Minibinder design against a nitroreductase family deazaflavin-dependent oxidoreductase

The target is a nitroreductase family deazaflavin-dependent oxidoreductase from a Gammaproteobacteria bacterium.

Target sequence: MNVYRLLKPVIRFFTSLHIKLYLKYDGKYLGSINGYPICLLTTIGRKTGLPRVIPLLTIPYEGNYILVASQGGAPVHPIWYLNTLQNPNIVLQIGAEKMEMIATELDYEQKANIWPMIVKAYPDYDAYKKRTDRDIPVLICKTVD

Starting binder: SLEERLERLAAVYIALEIDLDEDPESDEAWERYFGSPAGSELGKFGNSPESREKLRRFTREYLELVEEP

The predicted pose of the binder on its target:
Amino acid sequence: MNVYRLLKPVIRFFTSLHIKLYLKYDGKYLGSINGYPICLLTTIGRKTGLPRVIPLLTIPYEGNYILVASQGGAPVHPIWYLNTLQNPNIVLQIGAEKMEMIATELDYEQKANIWPMIVKAYPDYDAYKKRTDRDIPVLICKTVD
Amino acid sequence: SLEERLERLAAVYIALEIDLDEDPESDEAWERYFGSPAGSELGKFGNSPESREKLRRFTREYLELVEEP
């Protein structure tokens, strides 16, 4: 029996509870890790066209927000990243604040310049990068003007 | 504390960035991920009576927070 197939319903259950708790209490519970916010990211599903919500770590940077599509070093991109390639319009909720933003992927040089700050904020990202041959996307989220 | 323990559990499933609506295209890749050293840490929650009891307690505590009036 594949362990992932056994754990997948459990992961879905806890993730859905996280979203419910976050929405009910405006991110009061499970709203940060190591001082960095956990946001609720809403993307438009690339196949369905419907909103999809996940909790995700974000790193505030120069008035904007960084998202790292590491998926723990998995060999495939997370679905939320693929959604942003098709439709970059997202909503980030941090605490009680909901922000309509555009998610834009950093190019190679931009990512290399910012990566040391990302690892300082969350050292596990460096371990995830070493675990995979996949080029981990880094996105910057900016408010819609 | 309960919040601290819940935060550690959340760090694991947030890192996986799993979409709540199942996406069949991801299942094969995730099977390969769980066969890796990193993925096996998450798998340990289901592999022993102690881990299953710990998960059961965390689940109960989590539901209490969600259902709190």

All structures and binding outcomes here are computed predictions, and none comes from an experiment.

1. L16F + L20E + E22D. Binder L16, in helix 1, rests on target I11. In the following loop, L20 touches target R12, T15 and S16, and E22 pairs with target R12. For this variant, the predicted binding affinity improves, making it the running best. F16 stays on target I11, E20 forms a salt bridge with target R52, and D22 pairs with target K8 as well as R12. An acidic loop plausibly suits this basic patch, though no substitution can be credited alone.

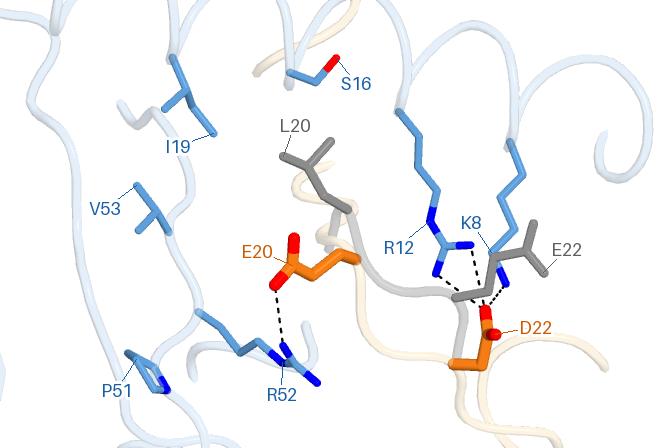
L20E and E22D near target K8, R12 and R52, with old side chains gray, new ones orange and target residues blue. Throughout, dashed lines are the polar contacts of just the one model drawn; the text goes by what most predictions agree on, which may be fewer bonds.

2. E17D + D19E + F34V. Binder E17 hydrogen-bonds to target S70, Q71 and W80, D19 makes a backbone hydrogen bond to target R12, and F34 in helix 2 covers target V3, Y4 and L7. The modelled consequence for complex formation is a loss, and the running best stands. D17 gives up its bonds to target S70 and W80, E19 trades target R12 for the W80 backbone, and V34 reaches only target Y4. Side-chain length seems to matter even when charge is conserved.

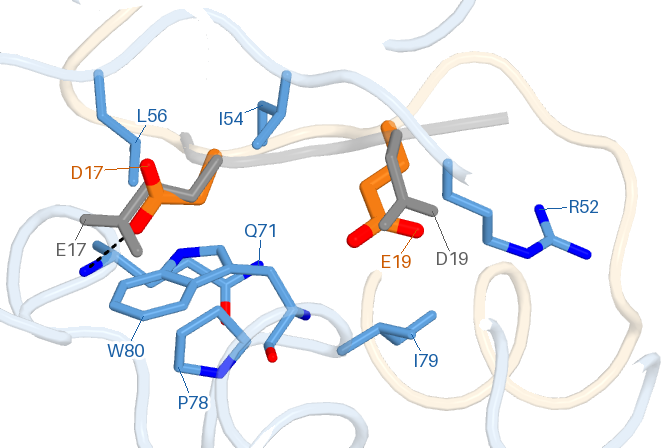
E17D and D19E with target R52, I54, Q71 and W80.

3. A10Y + L63I. Binder A10, in helix 1, grazes target H18, L30 and I33, while L63 in helix 4 lies against target L17. Judged against the running best, the pair confers greatly diminished predicted binding and is dropped. The complex cannot be placed with confidence, so there are no new contacts to interpret. Tyrosine may be too bulky for the space an alanine occupies.

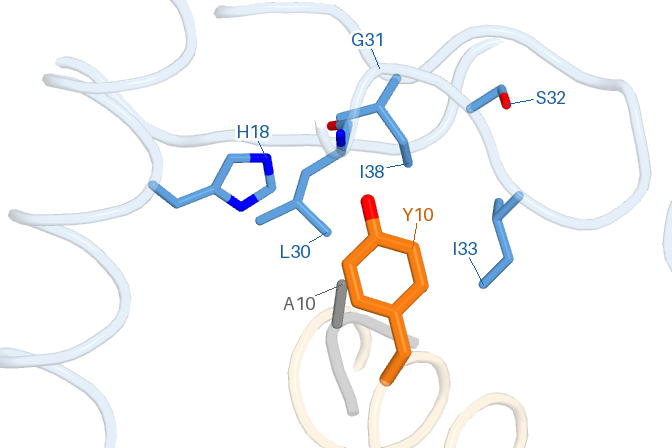
A10Y beside target H18, L30 and I33.

4. Y33F + P69L. Binder Y33, in helix 2, sits on target A74 and P75, and the terminal P69 only brushes target K24. The predicted affinity far exceeds that of the running best, and both substitutions are carried forward. F33 keeps its ring on target P75, while L69 settles against target L21, Y25 and Y29. Elsewhere, binder E7 gains a hydrogen bond to target S32. Covering a hydrophobic patch with leucine is an attractive explanation, but the lost hydroxyl could also contribute.

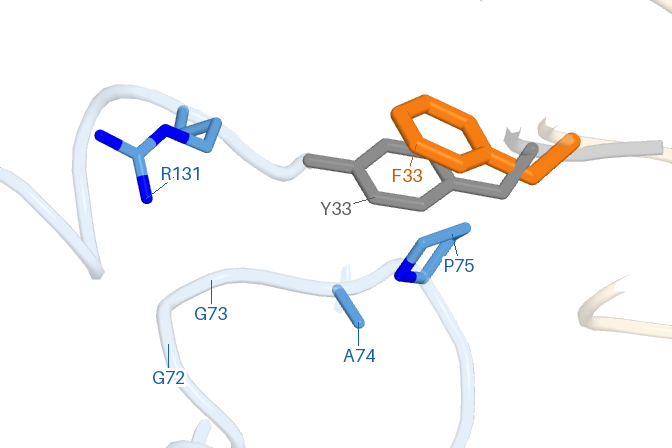
Y33F beside target A74, P75 and R131.

5. F33L + V66I. Binder F33 lies on target P75, and V66 in helix 4 meets target L21. For this variant, the computed affinity declines, so neither substitution is kept. L33 contacts target Y4, L7 and I11 instead, and I66 adds target L17. The backbone hydrogen bonds from binder A15 to target G72, and from binder D19 and E20 to target R12, disappear. The new hydrophobic contacts may come at the cost of the loop's seating.

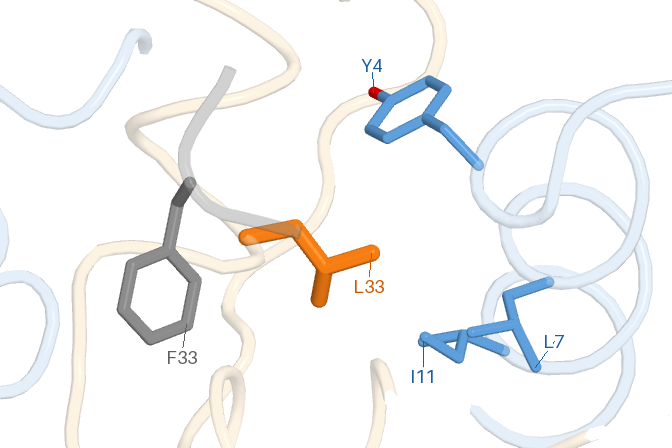
F33L with target Y4, L7 and I11, the old binder superimposed on the new pose.

6. F16L + P24E + S48T. Binder F16 touches target I11, P24 at the start of helix 2 lies at the fringe of target K47, and S48 makes no lasting contact. Complex formation is predicted to suffer, and the variant is set aside. L16 retains target I11 and adds a backbone hydrogen bond to target Q71, while E24 and T48 engage nothing consistently. These contacts do not explain the loss, though removing proline may loosen the start of the helix.

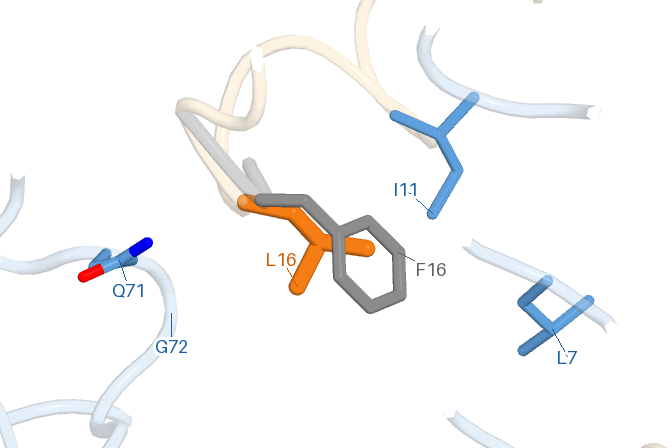
F16L near target L7, I11 and Q71.

7. E3L + D22N + A29F. Binder E3 touches target Y29, D22 pairs with target K8 and R12, and A29 in helix 2 meets target V76. Against the running best, predicted binding is much diminished, and the substitutions are discarded. L3 makes only glancing contact, neutral N22 loses the salt bridges, and F29 lies across target G73, A74, P75 and R131. The missing charge is a likely cost, and the large ring may also displace helix 2.

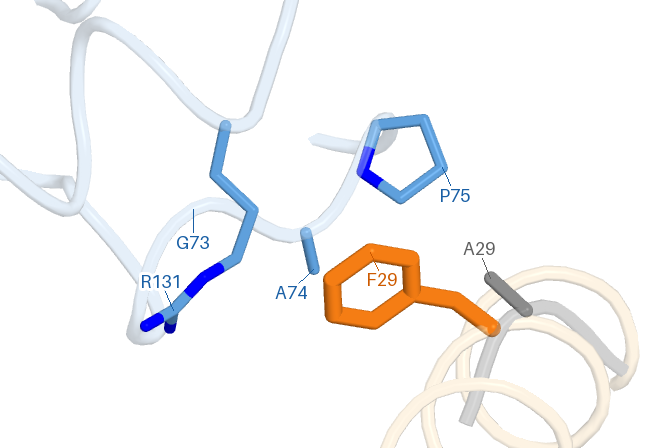
A29F with target G73, A74, P75 and R131, the old binder overlaid on the new pose.

8. L6N + D21N. Binder L6, in helix 1, packs against target L30. In the loop, D21 forms a salt bridge with target R52 and a backbone hydrogen bond to target R12. The expected affinity falls far short of the running best, which is retained. Both asparagines lose nearly all contact. An amide is probably a poor replacement both for a hydrophobic side chain facing leucine and for a carboxylate facing arginine.

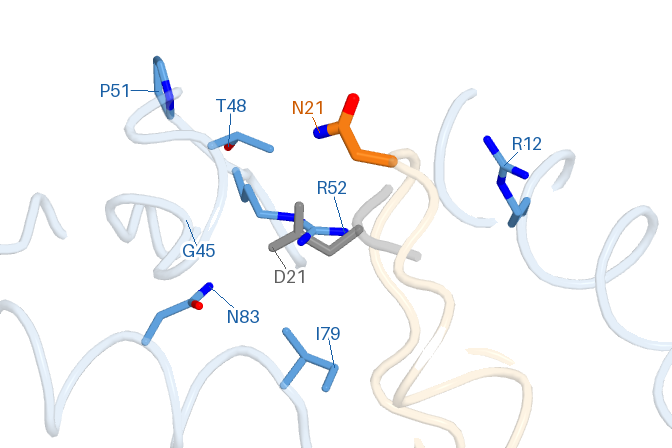
D21N near target R12, R52 and I79.

9. E7R + A29G. Binder E7, in helix 1, hydrogen-bonds to target S32 and touches target I33, while A29 rests on target V76. For this variant, the predicted affinity drops, and the running best is unchanged. R7 loses the hydrogen bond and G29 hardly reaches the target. Arginine probably cannot stand in for glutamate as a hydrogen-bond acceptor, and glycine both removes a methyl contact and tends to weaken helices.

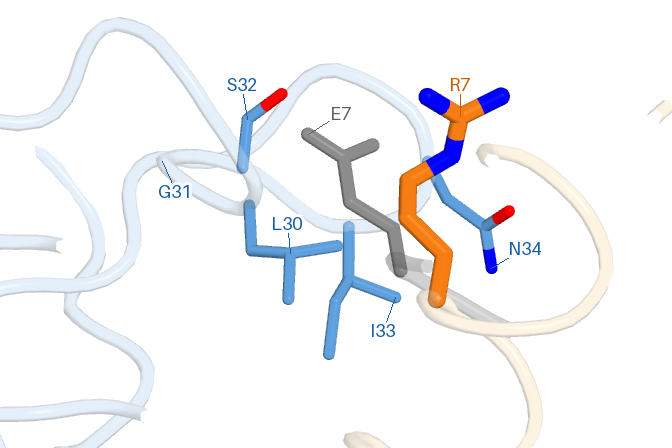
E7R beside target L30, S32 and I33.

10. E20Y + L42K. Binder E20 pairs with target R52 and makes a backbone hydrogen bond to target R12, whereas L42 in helix 3 has no consistent target contact. The computed consequence for complex formation is a large loss, and neither substitution survives. Y20 leans on target R12 but makes neither polar interaction, and K42 touches target G72. This fits a preference for an acid at binder position 20, although lysine might separately disturb the binder's own packing.

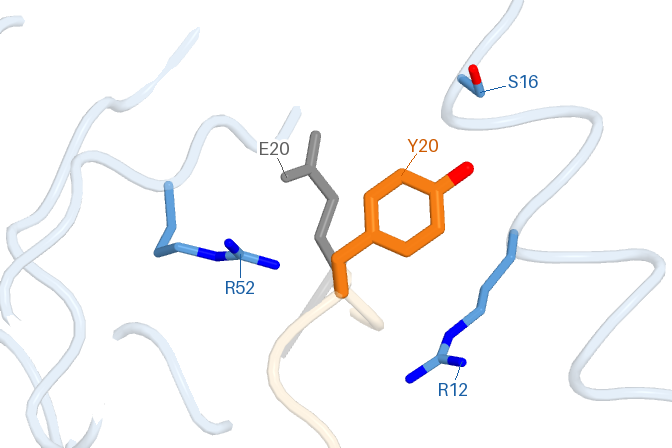
E20Y with target R12, S16 and R52.

11. A15S + S26Y. Binder A15, in helix 1, shares a backbone hydrogen bond with target G72, and S26 in helix 2 touches target I79. Predicted binding is about level with the running best, which stays in place. S15 preserves the backbone bond. Y26 hydrogen-bonds to target Q71 and spreads over target V76, P78 and I79. Binder Y13, I14 and D23 each give up some packing, which may offset the added surface.

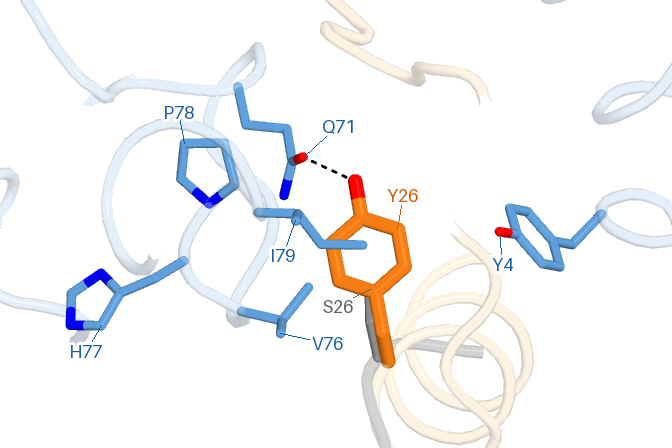
S26Y near target Q71, V76, P78 and I79.

12. E7I + A15P. Binder E7 hydrogen-bonds to target S32, and the backbone of A15 bonds to target G72. The modelled affinity trails that of the running best by a wide margin, so the pair is rejected. I7 touches only target I33, losing the hydrogen bond as arginine does. P15 keeps the bond to target G72 and adds contact with target Y128. Proline may nevertheless strain helix 1, a cost that contacts alone would not reveal.

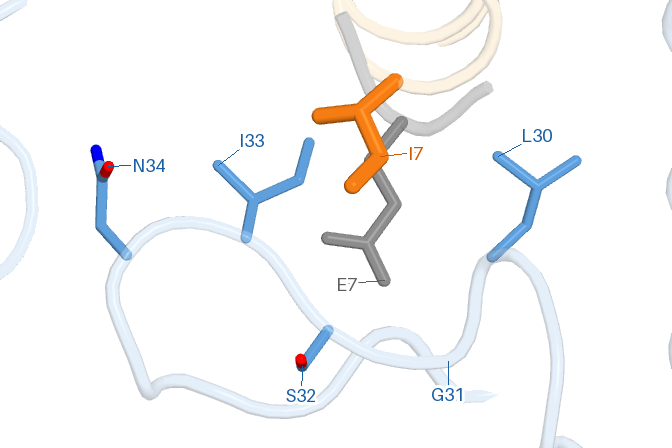
E7I beside target S32 and I33.

13. Y13T + D23T. Binder Y13, in helix 1, lies against target F14, T15 and H18 and hydrogen-bonds to that histidine. Loop residue D23 pairs with target R46 and K47. For this variant, the predicted affinity declines sharply, and it is not kept. T13 retains the same partners, hydrogen bond included, but T23 loses its salt bridges. The missing charge is the more visible cause, though threonine also offers much less surface than tyrosine.

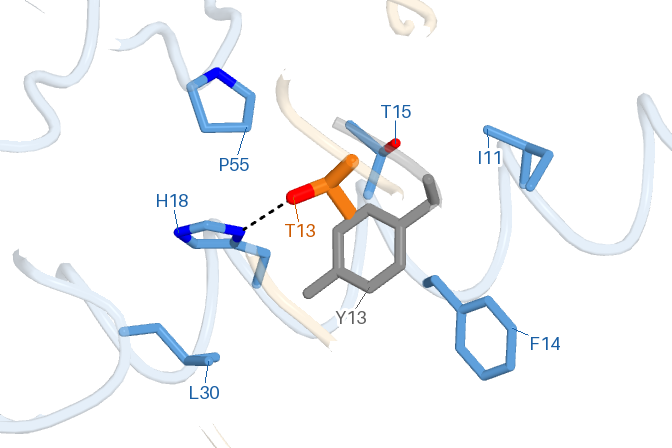
Y13T with target F14, T15 and H18.

14. K44P + E68Q. Neither binder K44, in the loop after helix 3, nor E68, at the end of helix 4, holds a lasting contact with the target. The predicted result for complex formation is a gain, and this variant becomes the running best. The new residues also stay clear of the target, but binder F45 now packs against target V10 and I11, and binder I18 reaches target K8. The effect appears indirect, perhaps because proline shapes the loop that presents F45.

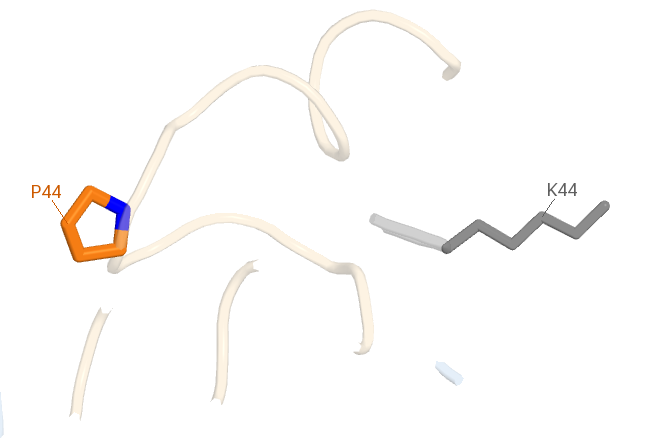
K44P, with the old binder superimposed on the new pose and no target residue near enough to draw.

15. I18Y + F33I. Binder I18, in the acidic loop, touches target K8 and I11, while F33 covers target A74, P75 and R131. Judged against the running best, the pair confers weaker predicted binding and is dropped. Y18 adds target T15 and a hydrogen bond to target R12, but binder D19, E20 and D21 all lose their backbone bonds to that arginine. I33 no longer reaches target R131. The tyrosine may compete with the loop's own grip on target R12.

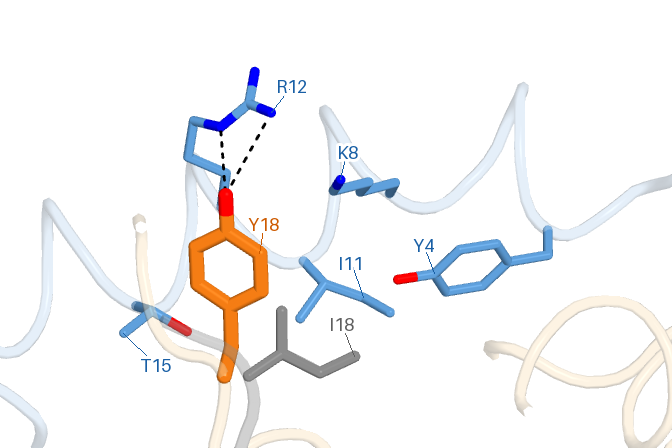
I18Y near target K8, I11, R12 and T15.

16. F58L + L63I. In helix 4, binder F58 rests on target F14 and L63 on target F13. The computed affinity lies far below that of the running best, which remains. L58 falls out of contact, I63 keeps target F13, and binder F45 loses target V10 and F14. The smaller side chain at 58 probably disrupts an aromatic cluster. However, L63I also features in the large predicted loss of variant 3, so its β-branching may be unwelcome in this helix.

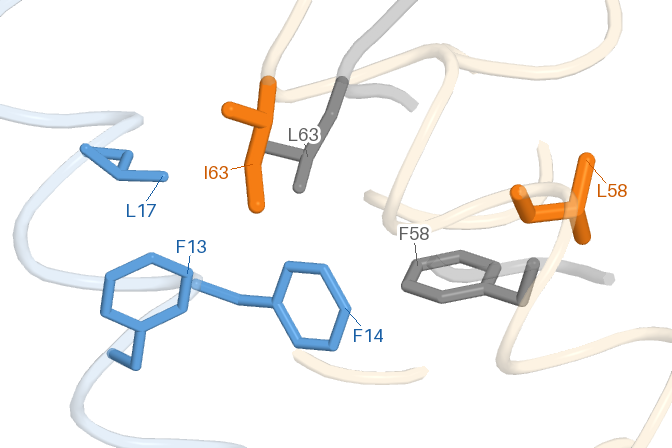
F58L and L63I with target F13, F14 and L17.

17. D27E + F33N + V66Y. Binder D27, in helix 2, hydrogen-bonds to target Y4 and pairs with target R5 and K8. F33 covers target A74, P75 and R131, and V66 meets target L21. For this variant, the predicted affinity declines steeply, and nothing is carried forward. The binder shifts on the target: E27 keeps only target K8, N33 bonds to the target V76 backbone, and Y66 loses contact. With several anchors altered at once, the cause cannot be narrowed to one.

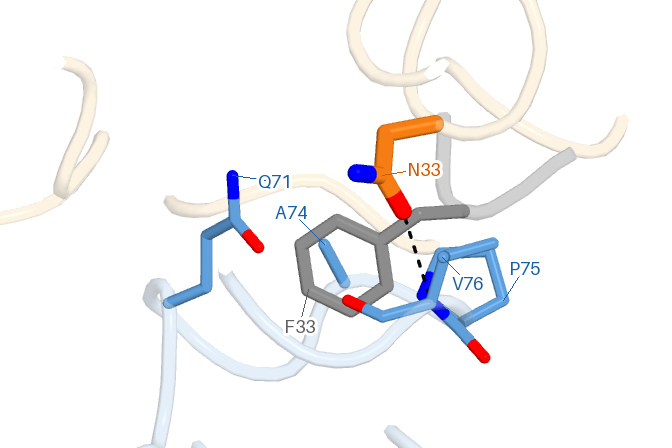
F33N with target A74, P75 and V76, the old binder overlaid on the new pose.

18. Y13F + F58D. Binder Y13 hydrogen-bonds to target H18 and touches target F14 and T15, while F58 also packs against target F14. The modelled effect on complex formation is a loss, leaving the running best in place. F13 contacts target I11 and F14 but loses the histidine, and D58 has no stable partner. The missing hydroxyl may matter, as may the absence of a ring at 58, where leucine likewise fails to reach the target.

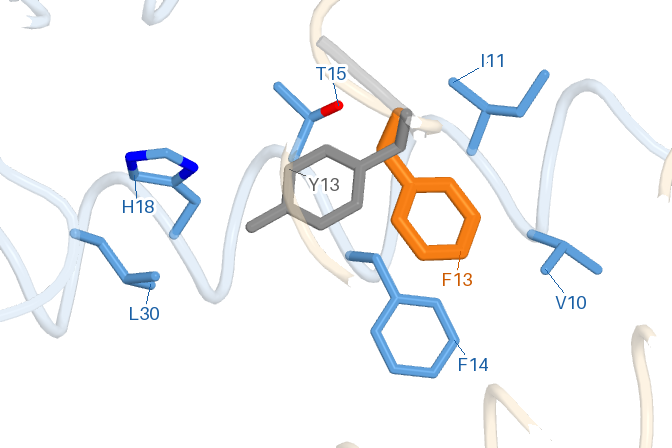
Y13F near target I11, F14 and H18.

The best design overall is variant 14, which carries L16F + L20E + E22D + Y33F + K44P + E68Q + P69L. It is predicted to bind far better than the starting binder, and its interface is modelled with confidence.

Final binder: SLEERLERLAAVYIAFEIDEDDDPESDEAWERFFGSPAGSELGPFGNSPESREKLRRFTREYLELVEQL

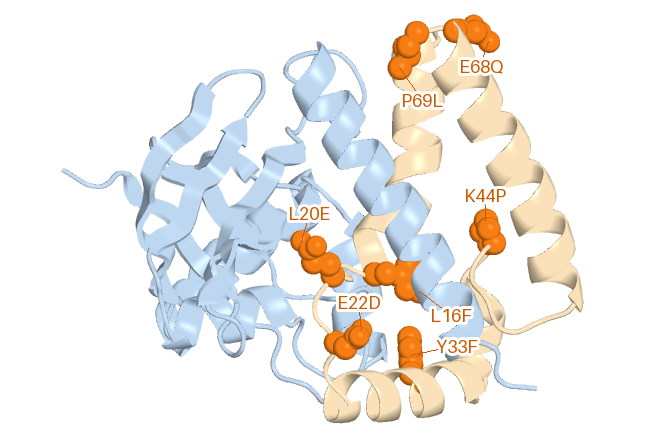
The final complex, with the target pale blue, the binder pale orange and side chains that differ from the start as orange spheres.

Because every variant combines substitutions, preferences at single positions are inferences. The predictions favor an acidic binder loop facing the target's basic patch: E20 and D21 at target R52, D22 at target K8 and R12, and D23 at target R46 and K47. The backbone of binder residues 19 to 21 also holds target R12. Length appears to count alongside charge, with binder E17 reaching target S70 and W80, and binder D27 fitting target Y4, R5 and K8.

Around that loop, the predictions favor aromatic and aliphatic packing. Binder F33 lies on target A74 and P75, binder F34 on target Y4 and L7, and binder F45 and F58 around target F14. Binder L6 covers target L30, while V66 and L69 meet target L21, with L69 extending to target Y25 and Y29. Binder E7 and Y13 supply hydrogen bonds to target S32 and H18, and proline at binder position 44 may help indirectly.

The predictions disfavor variants that neutralize the loop's acids, remove the rings at binder positions 33, 34 or 58, put bulky aromatics at 10, 18 or 29, or place proline at 15 or isoleucine at 63. Extra contacts offer little predicted benefit when they come at the expense of existing salt bridges and backbone hydrogen bonds.